Mutating a nanobody against a PqqD family protein

The target is a PqqD family protein from the Terrabacteria group.

Target sequence: MTFPSRQHVTVPEHVLFRELKGEAVLLNLVNECYFGLDAMGTTMWQKLTTQSTVQEAYEVLLSSYAVAPDVLQTDITRLITELVENGLLELSDG

Starting nanobody, numbered sequentially rather than by an antibody scheme: QVQLVESGGGLVQAGGSLRLSCAASGYTDSIKAMGWFRQAPGKEREGVAAMIFLIDKTLYADSVKGRFTISRDKGKNTVYLQMDSLKPEDTATYYCAAQTGWRGFNDMDQWGQGTQVTVSS

All structures and outcomes here are computed predictions, and none has been checked by experiment.

Trial 1. What does I52K, in CDR2 of the starting nanobody, do? Result: Predicted affinity is lower. The binder's I52 rests against the target's Y34, whereas the lysine variant cannot be placed on the target with confidence. A flexible, charged side chain is probably a poor substitute for a compact hydrophobic one beside this ring. The starting design remains the incumbent, meaning the best design so far, on which the next trial builds.

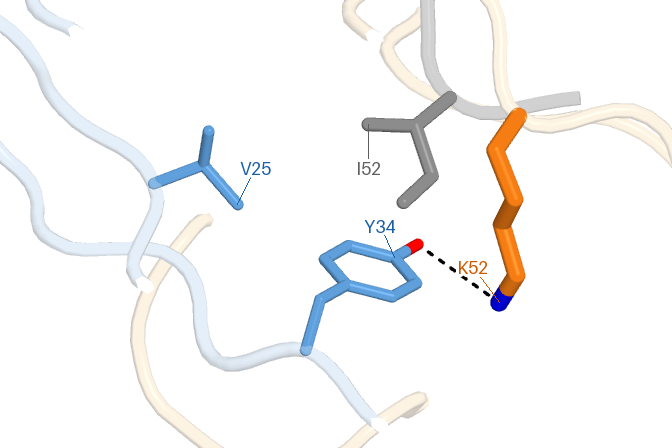
I52K is shown near target V25 and Y34, with the old side chain gray, the new one orange and the target's residues blue. The close-ups each come from a single predicted structure, whose polar contacts are dashed; the text follows the consensus of the predictions, so the two can differ.

Trial 2. How does L54Q, also in CDR2, fare? Result: The mutation is predicted to be deleterious and is dropped. The binder's L54 lies on a nonpolar patch formed by target L20, A24 and V25, and with glutamine no reliable pose emerges. The two side chains are similar in size, which suggests that the polar amide is what suits the patch poorly.

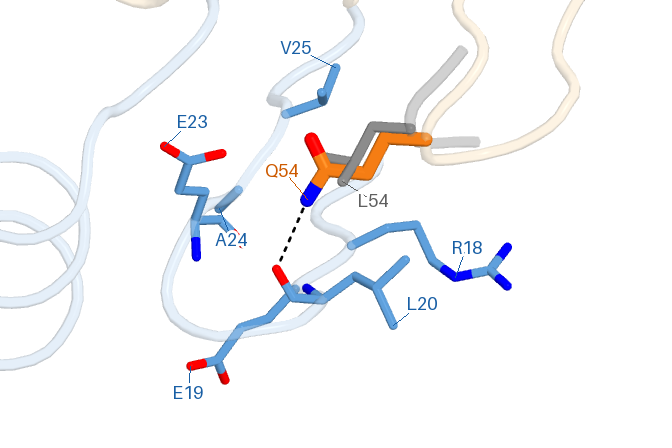
L54Q is shown with target residues including L20, A24 and V25.

Trial 3. What happens with I52N? Result: This variant is expected to be a weaker binder than the incumbent. Isoleucine's contact with target Y34 gives way to an uncertain binding arrangement. Asparagine carries no charge, so the charge of lysine is unlikely to be the whole story at this position. Loss of hydrophobic surface would account for both results.

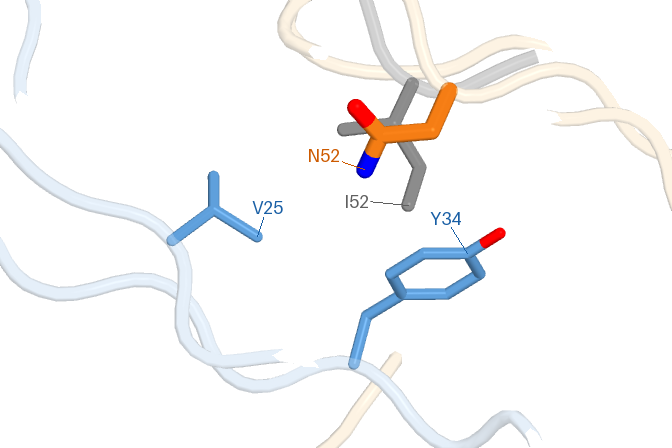
I52N is shown beside target V25 and Y34.

Trial 4. What is the effect of placing a small serine there, with I52S? Result: It is predicted to be harmful, and I52 stays. Once more the complex cannot be modelled with confidence. Serine is unlikely to crowd anything, so the simpler reading is that it cannot cover target Y34 as isoleucine does.

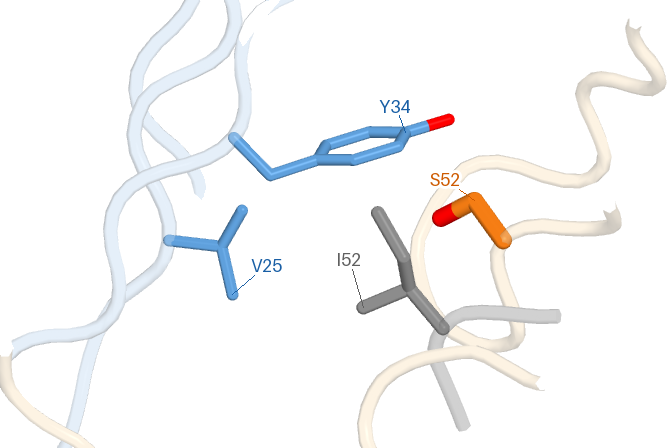
I52S is shown beside target V25 and Y34.

Trial 5. What does A33V do in CDR1? Result: Predicted affinity is higher, and the variant becomes the incumbent. The binder's A33 only grazes target Y34, while valine reaches far enough to sit against it. The added methyl groups probably fill spare room beside the same ring that the binder's I52 and L59 contact.

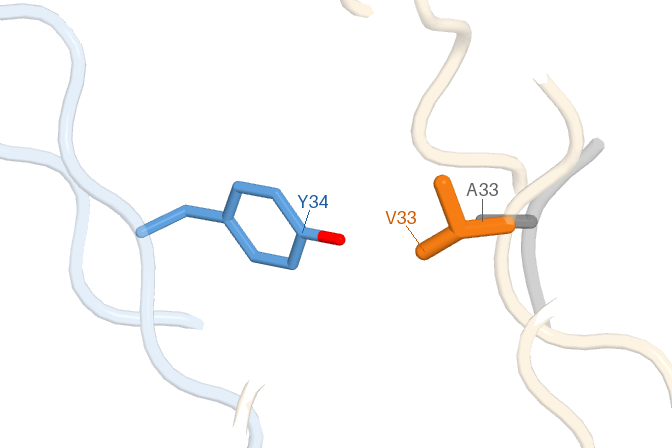
A33V is shown next to target Y34.

Trial 6. With V33 in place, how does I52R fare? Result: The mutation is predicted to be strongly deleterious and is discarded. In the incumbent, I52 touches both V25 and Y34 of the target, but the arginine variant has no dependable pose. Small, large, neutral and charged replacements have now all lost ground, and the feature they share is being more polar than isoleucine.

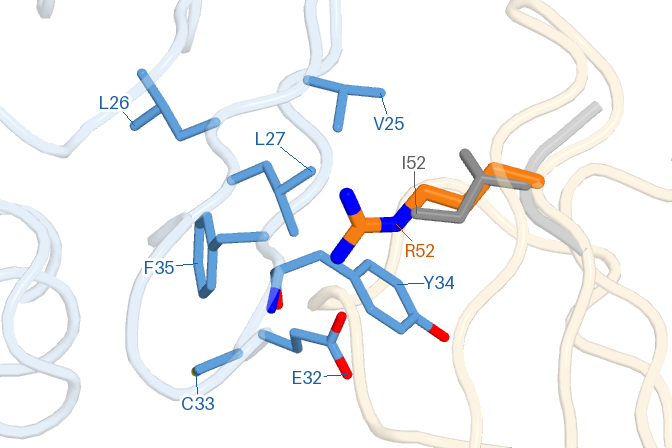
The I52R variant is laid onto the earlier design's pose, near target V25, L27, E32 and Y34.

Trial 7. What follows from W102F in CDR3? Result: A weaker binder is expected, so W102 is retained. Tryptophan spreads across target E23, V25, G36, L37 and D38. Phenylalanine still meets E23, V25 and G36 and makes a main-chain hydrogen bond with D38, but it no longer packs against L37 or D38. The broader ring system appears to be worth more than the new bond.

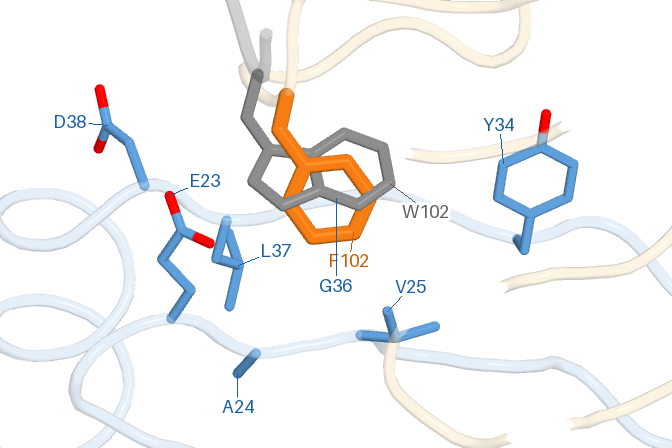
W102F is shown with target residues including E23, V25, G36, L37 and D38.

Trial 8. What happens when L54G removes a CDR2 side chain? Result: Predicted affinity is much lower, and the incumbent stands. Leucine contacts target L20, E23, A24 and V25, and without it the nanobody finds no convincing placement. Glycine may also loosen the loop, but this trial and L54Q together point to a need for nonpolar bulk here.

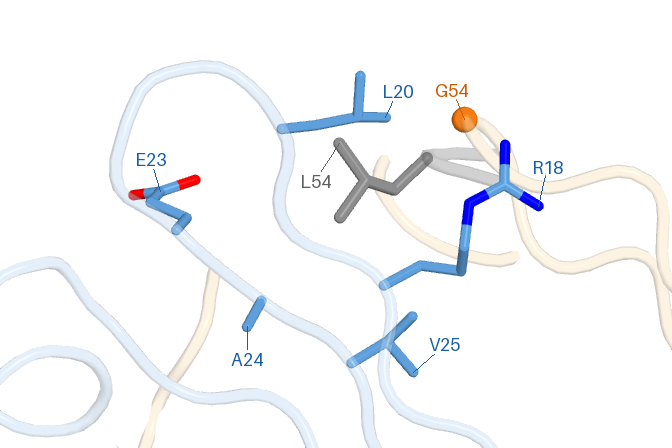
L54G is shown with target R18, L20, E23, A24 and V25.

Trial 9. How does R103G+F105W in CDR3 compare with the incumbent? Result: The pair is predicted to be beneficial, and both mutations are carried forward. The binder's R103 has no stable partner, whereas G103 forms a backbone-to-backbone hydrogen bond with target G36. F105 leans on target E82, whereas W105 lies against target Y34 and hydrogen bonds to the backbone of target E32. The binder's framework Y60 also gains a backbone hydrogen bond to E32, while its N106 leaves Y34. A closer fit along this target strand may explain the gain, though neither mutation can be credited alone.

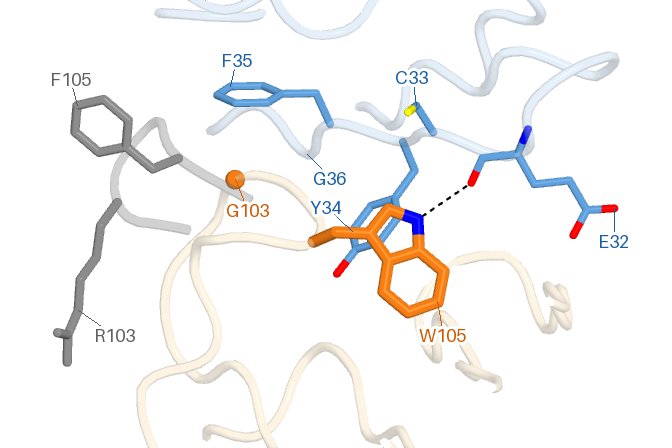
R103G+F105W is shown along target E32 to G36, with the old binder laid onto the new pose.

Trial 10. What comes of L59F+G104L, in CDR2 and CDR3? Result: The combination is predicted to be harmful and is not kept. Phenylalanine at 59 meets the same target residues as leucine, namely L27, E32 and Y34. G104 only brushes target Y34 and F35, while L104 presses on F35, R78 and L79. However, the binder loses the hydrogen bonds from Y60 and W105 to target E32 and from Q99 to target Y34. The new packing may come at the expense of these bonds, but the two mutations' effects cannot be separated.

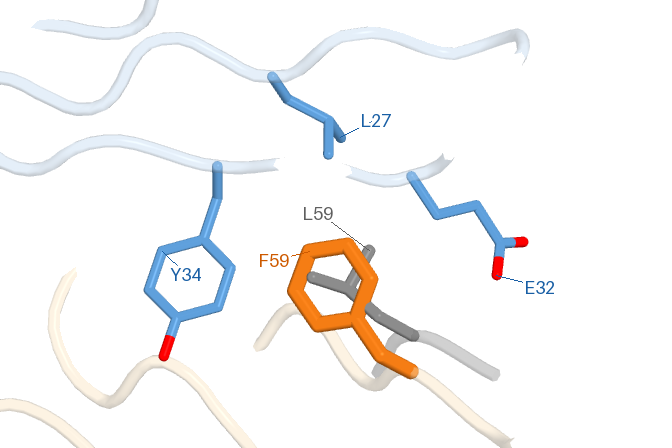
L59F is shown with target L27, E32 and Y34.

Trial 11. What does G103K+W105V do? Result: It is predicted to be roughly neutral, so the incumbent is unchanged. Neither new residue holds a lasting contact, which removes the G103 bond to target G36 and the W105 contacts with target E32 and Y34. The binder's L59 also leaves target L27, and its Y60 loses the bond to E32. In exchange, the binder's W102 settles on target Y34 and its N106 on target F35. That packing may compensate, suggesting that CDR3 has more than one workable arrangement.

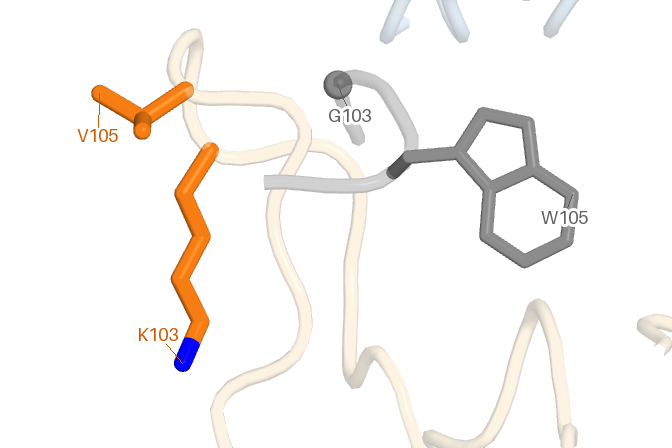
G103K+W105V is shown with the old binder laid onto the new pose and no target residue close enough to draw.

Trial 12. What is the effect of I55F in CDR2? Result: The variant is expected to be a stronger binder and takes over as incumbent. Isoleucine touches target R18 and V25, and phenylalanine keeps both while extending to L16, F17 and L27. Elsewhere, the binder's D29 gains a salt bridge with target K21, and its K32 meets target V25 and G36. Its I52 loses target V25, and its L59 loses target L27 and Y34. The ring's wider coverage of a largely nonpolar surface plausibly helps outweigh those losses.

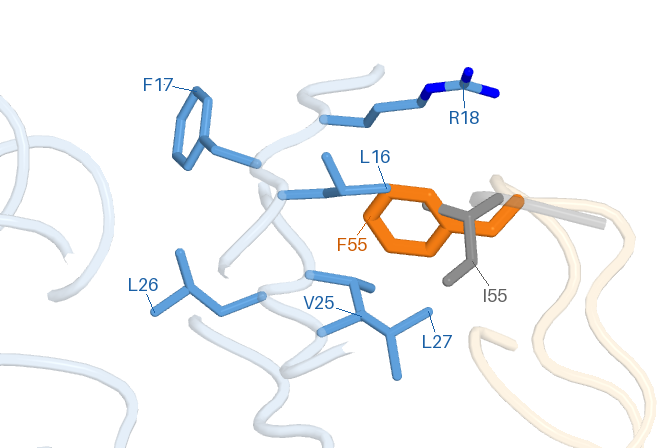
I55F is shown near target L16, F17, R18, V25 and L27, with the old binder laid onto the new pose.

Trial 13. How does G101A+G104Y in CDR3 fare? Result: Predicted affinity is far lower, and both glycines stay. A101 lacks glycine's faint contact with target G36. Y104 lies against target F35 and E82 but gives up the backbone hydrogen bond that G104 makes to target Y34. The binder's K65 gains a salt bridge with target E32 and its W102 gains packing on target E23 and V25, while the new D29 and K32 contacts from trial 12 disappear. As in trial 10, bulk at 104 may disturb the loop, although neither trial tests that alone.

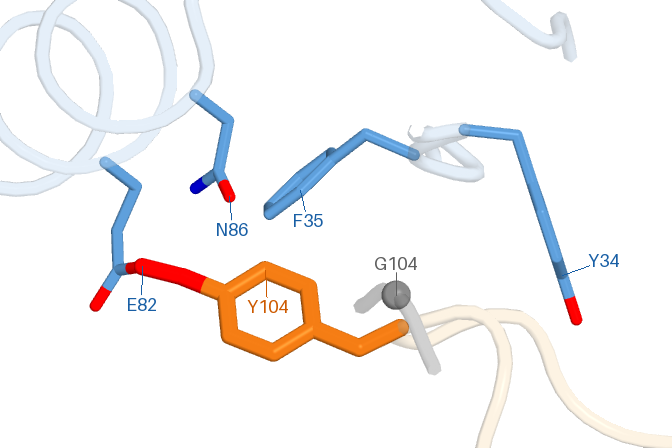
G104Y is shown with target Y34, F35, E82 and N86.

Trial 14. What happens with G103H by itself? Result: It is predicted to be very harmful and is rejected. Histidine loses glycine's main-chain bond with target G36 and finds no steady partner. The binder's Q99 and G104 also lose their hydrogen bonds to target Y34, as does its W105 to target E32. Added packing by binder L59, W102 and W105 on target Y34, D38 and C33, respectively, does not make up the difference. Glycine probably permits the loop shape that aligns these bonds, though trial 11 shows that an earlier incumbent tolerates lysine here when paired with V105.

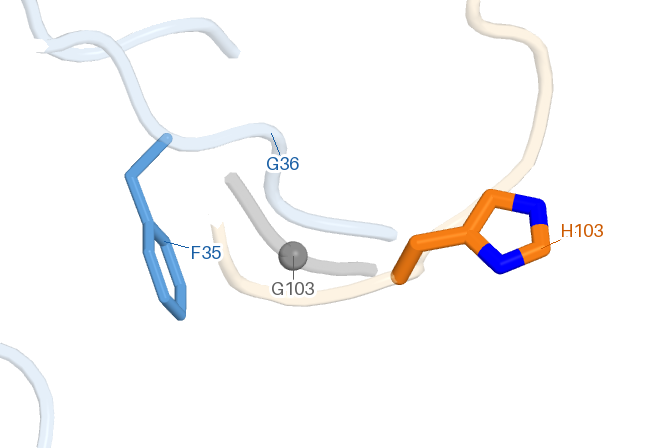
G103H is shown near target F35 and G36.

Trial 15. What does Q99I do near the start of CDR3? Result: A much weaker binder is expected, and Q99 remains. Glutamine both touches target Y34 and hydrogen bonds to it, whereas isoleucine can only touch it. The binder's G104 and W105 also lose their bonds to target Y34 and E32, although its L59 regains contact with Y34. The amide seems to help hold CDR3 in register, so hydrophobicity is not favored at every position around this tyrosine.

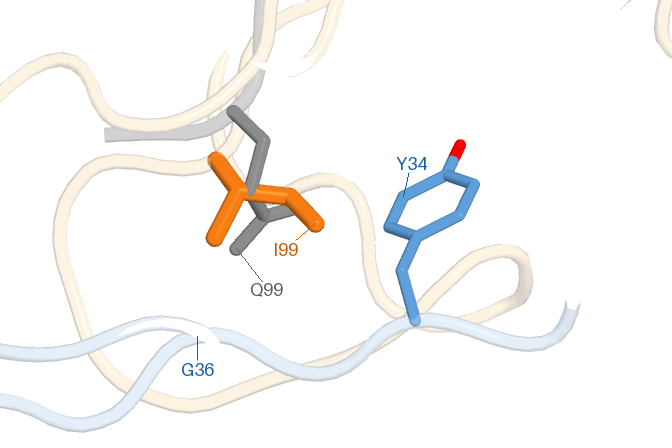
Q99I is shown with target Y34 and G36.

Trial 16. What comes of G103S+W105M? Result: The pair is predicted to be strongly deleterious, leaving the incumbent in place. S103 merely skims target F35 and G36, without glycine's backbone bond. M105 contacts target C33 and N86 in place of tryptophan's E32 and Y34. The binder's Q99 and G104 lose their bonds to Y34 and its W102 leaves target L37, despite new packing by binder K32, L54 and L59. The loss of hydrogen bonds resembles trial 14, but either mutation could be responsible.

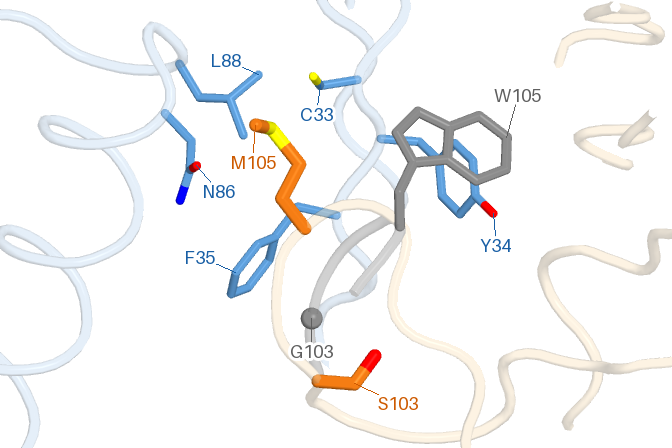
G103S+W105M is shown near target C33, Y34, F35 and N86, with the old binder laid onto the new pose.

Trial 17. How does G101S+W105Y compare? Result: Predicted affinity is lower, so neither mutation is adopted. Serine loses the light touch on target G36, and tyrosine reproduces neither tryptophan's bond to target E32 nor its contact with target Y34. The nanobody shifts, bringing its L59, K65 and W102 onto target Y34, E32 and E23, respectively, while its D29 leaves target K21 and its K32 leaves target V25 and G36. Losing the tryptophan contacts may contribute, but trial 11 loses them at no clear cost, so the cause is unsettled.

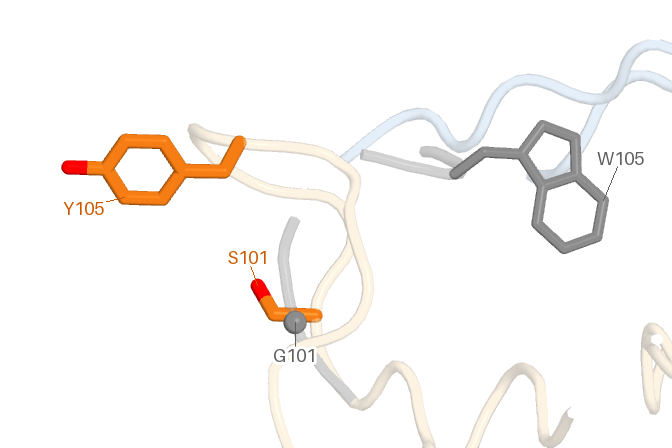
G101S+W105Y is shown with the old binder laid onto the new pose and no target residue near enough to draw.

Trial 18. What does G101I do by itself? Result: It is predicted to be helpful, and the variant becomes the incumbent. Glycine scarcely reaches target G36, and isoleucine makes no consistent target contact. The pose shifts, so that the binder's I52 regains target V25 and its F55 reaches target E19 and L20, while its D29 and K32 lose the same contacts as in trial 17. The new residue's own contacts do not explain the gain, which may arise indirectly through loop shape.

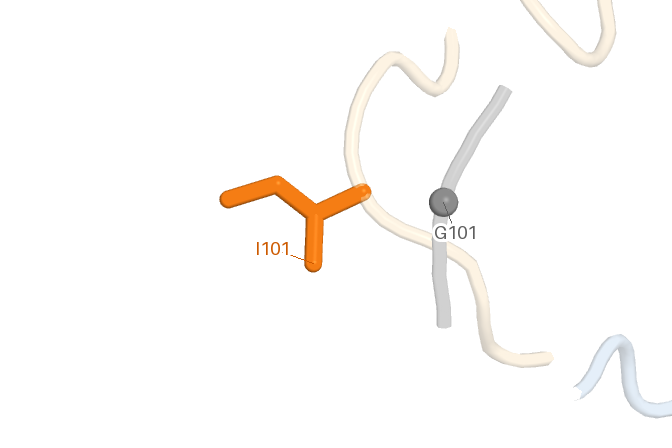
G101I is shown with no target residue close enough to draw.

The best design overall carries A33V+I55F+G101I+R103G+F105W. Its predicted affinity is far higher than that of the starting nanobody, and its interface is modelled with confidence.

Final sequence: QVQLVESGGGLVQAGGSLRLSCAASGYTDSIKVMGWFRQAPGKEREGVAAMIFLFDKTLYADSVKGRFTISRDKGKNTVYLQMDSLKPEDTATYYCAAQTIWGGWNDMDQWGQGTQVTVSS

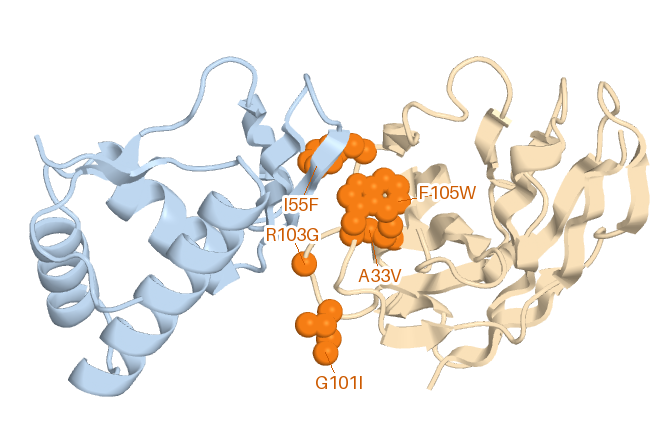
The whole final complex is shown with the target pale blue, the binder pale orange and the side chains that differ from the start as orange spheres.

What does this target want from a binder? The predictions favor hydrophobic cover over target Y34 and the neighboring surface of L20, V25 and L27. On the binder, that means valine at 33, isoleucine at 52, leucine at 54 and an aromatic ring at 55, together with a broad tryptophan at 102 that spans target V25 and G36 to D38.

They also favor hydrogen bonds along the target strand from E32 to G36. Binder Q99 and the backbone of G104 bond to target Y34, G103 to target G36, and W105 and Y60 to target E32. Salt bridges from binder K32 to target E23 and from binder K65 to target E32 accompany these, while binder D107 sits near the like-charged target E82, though no trial mutates these charged residues.

The predictions argue against polar residues at binder positions 52 and 54, smaller side chains at 54 and 102, and loss of the amide at 99. Replacing the glycines at 103 and 104 looks risky, although most of that evidence comes from paired mutations and the glycine at 101 is better replaced by isoleucine. Extra packing is not favored when it costs the hydrogen bonds to target Y34.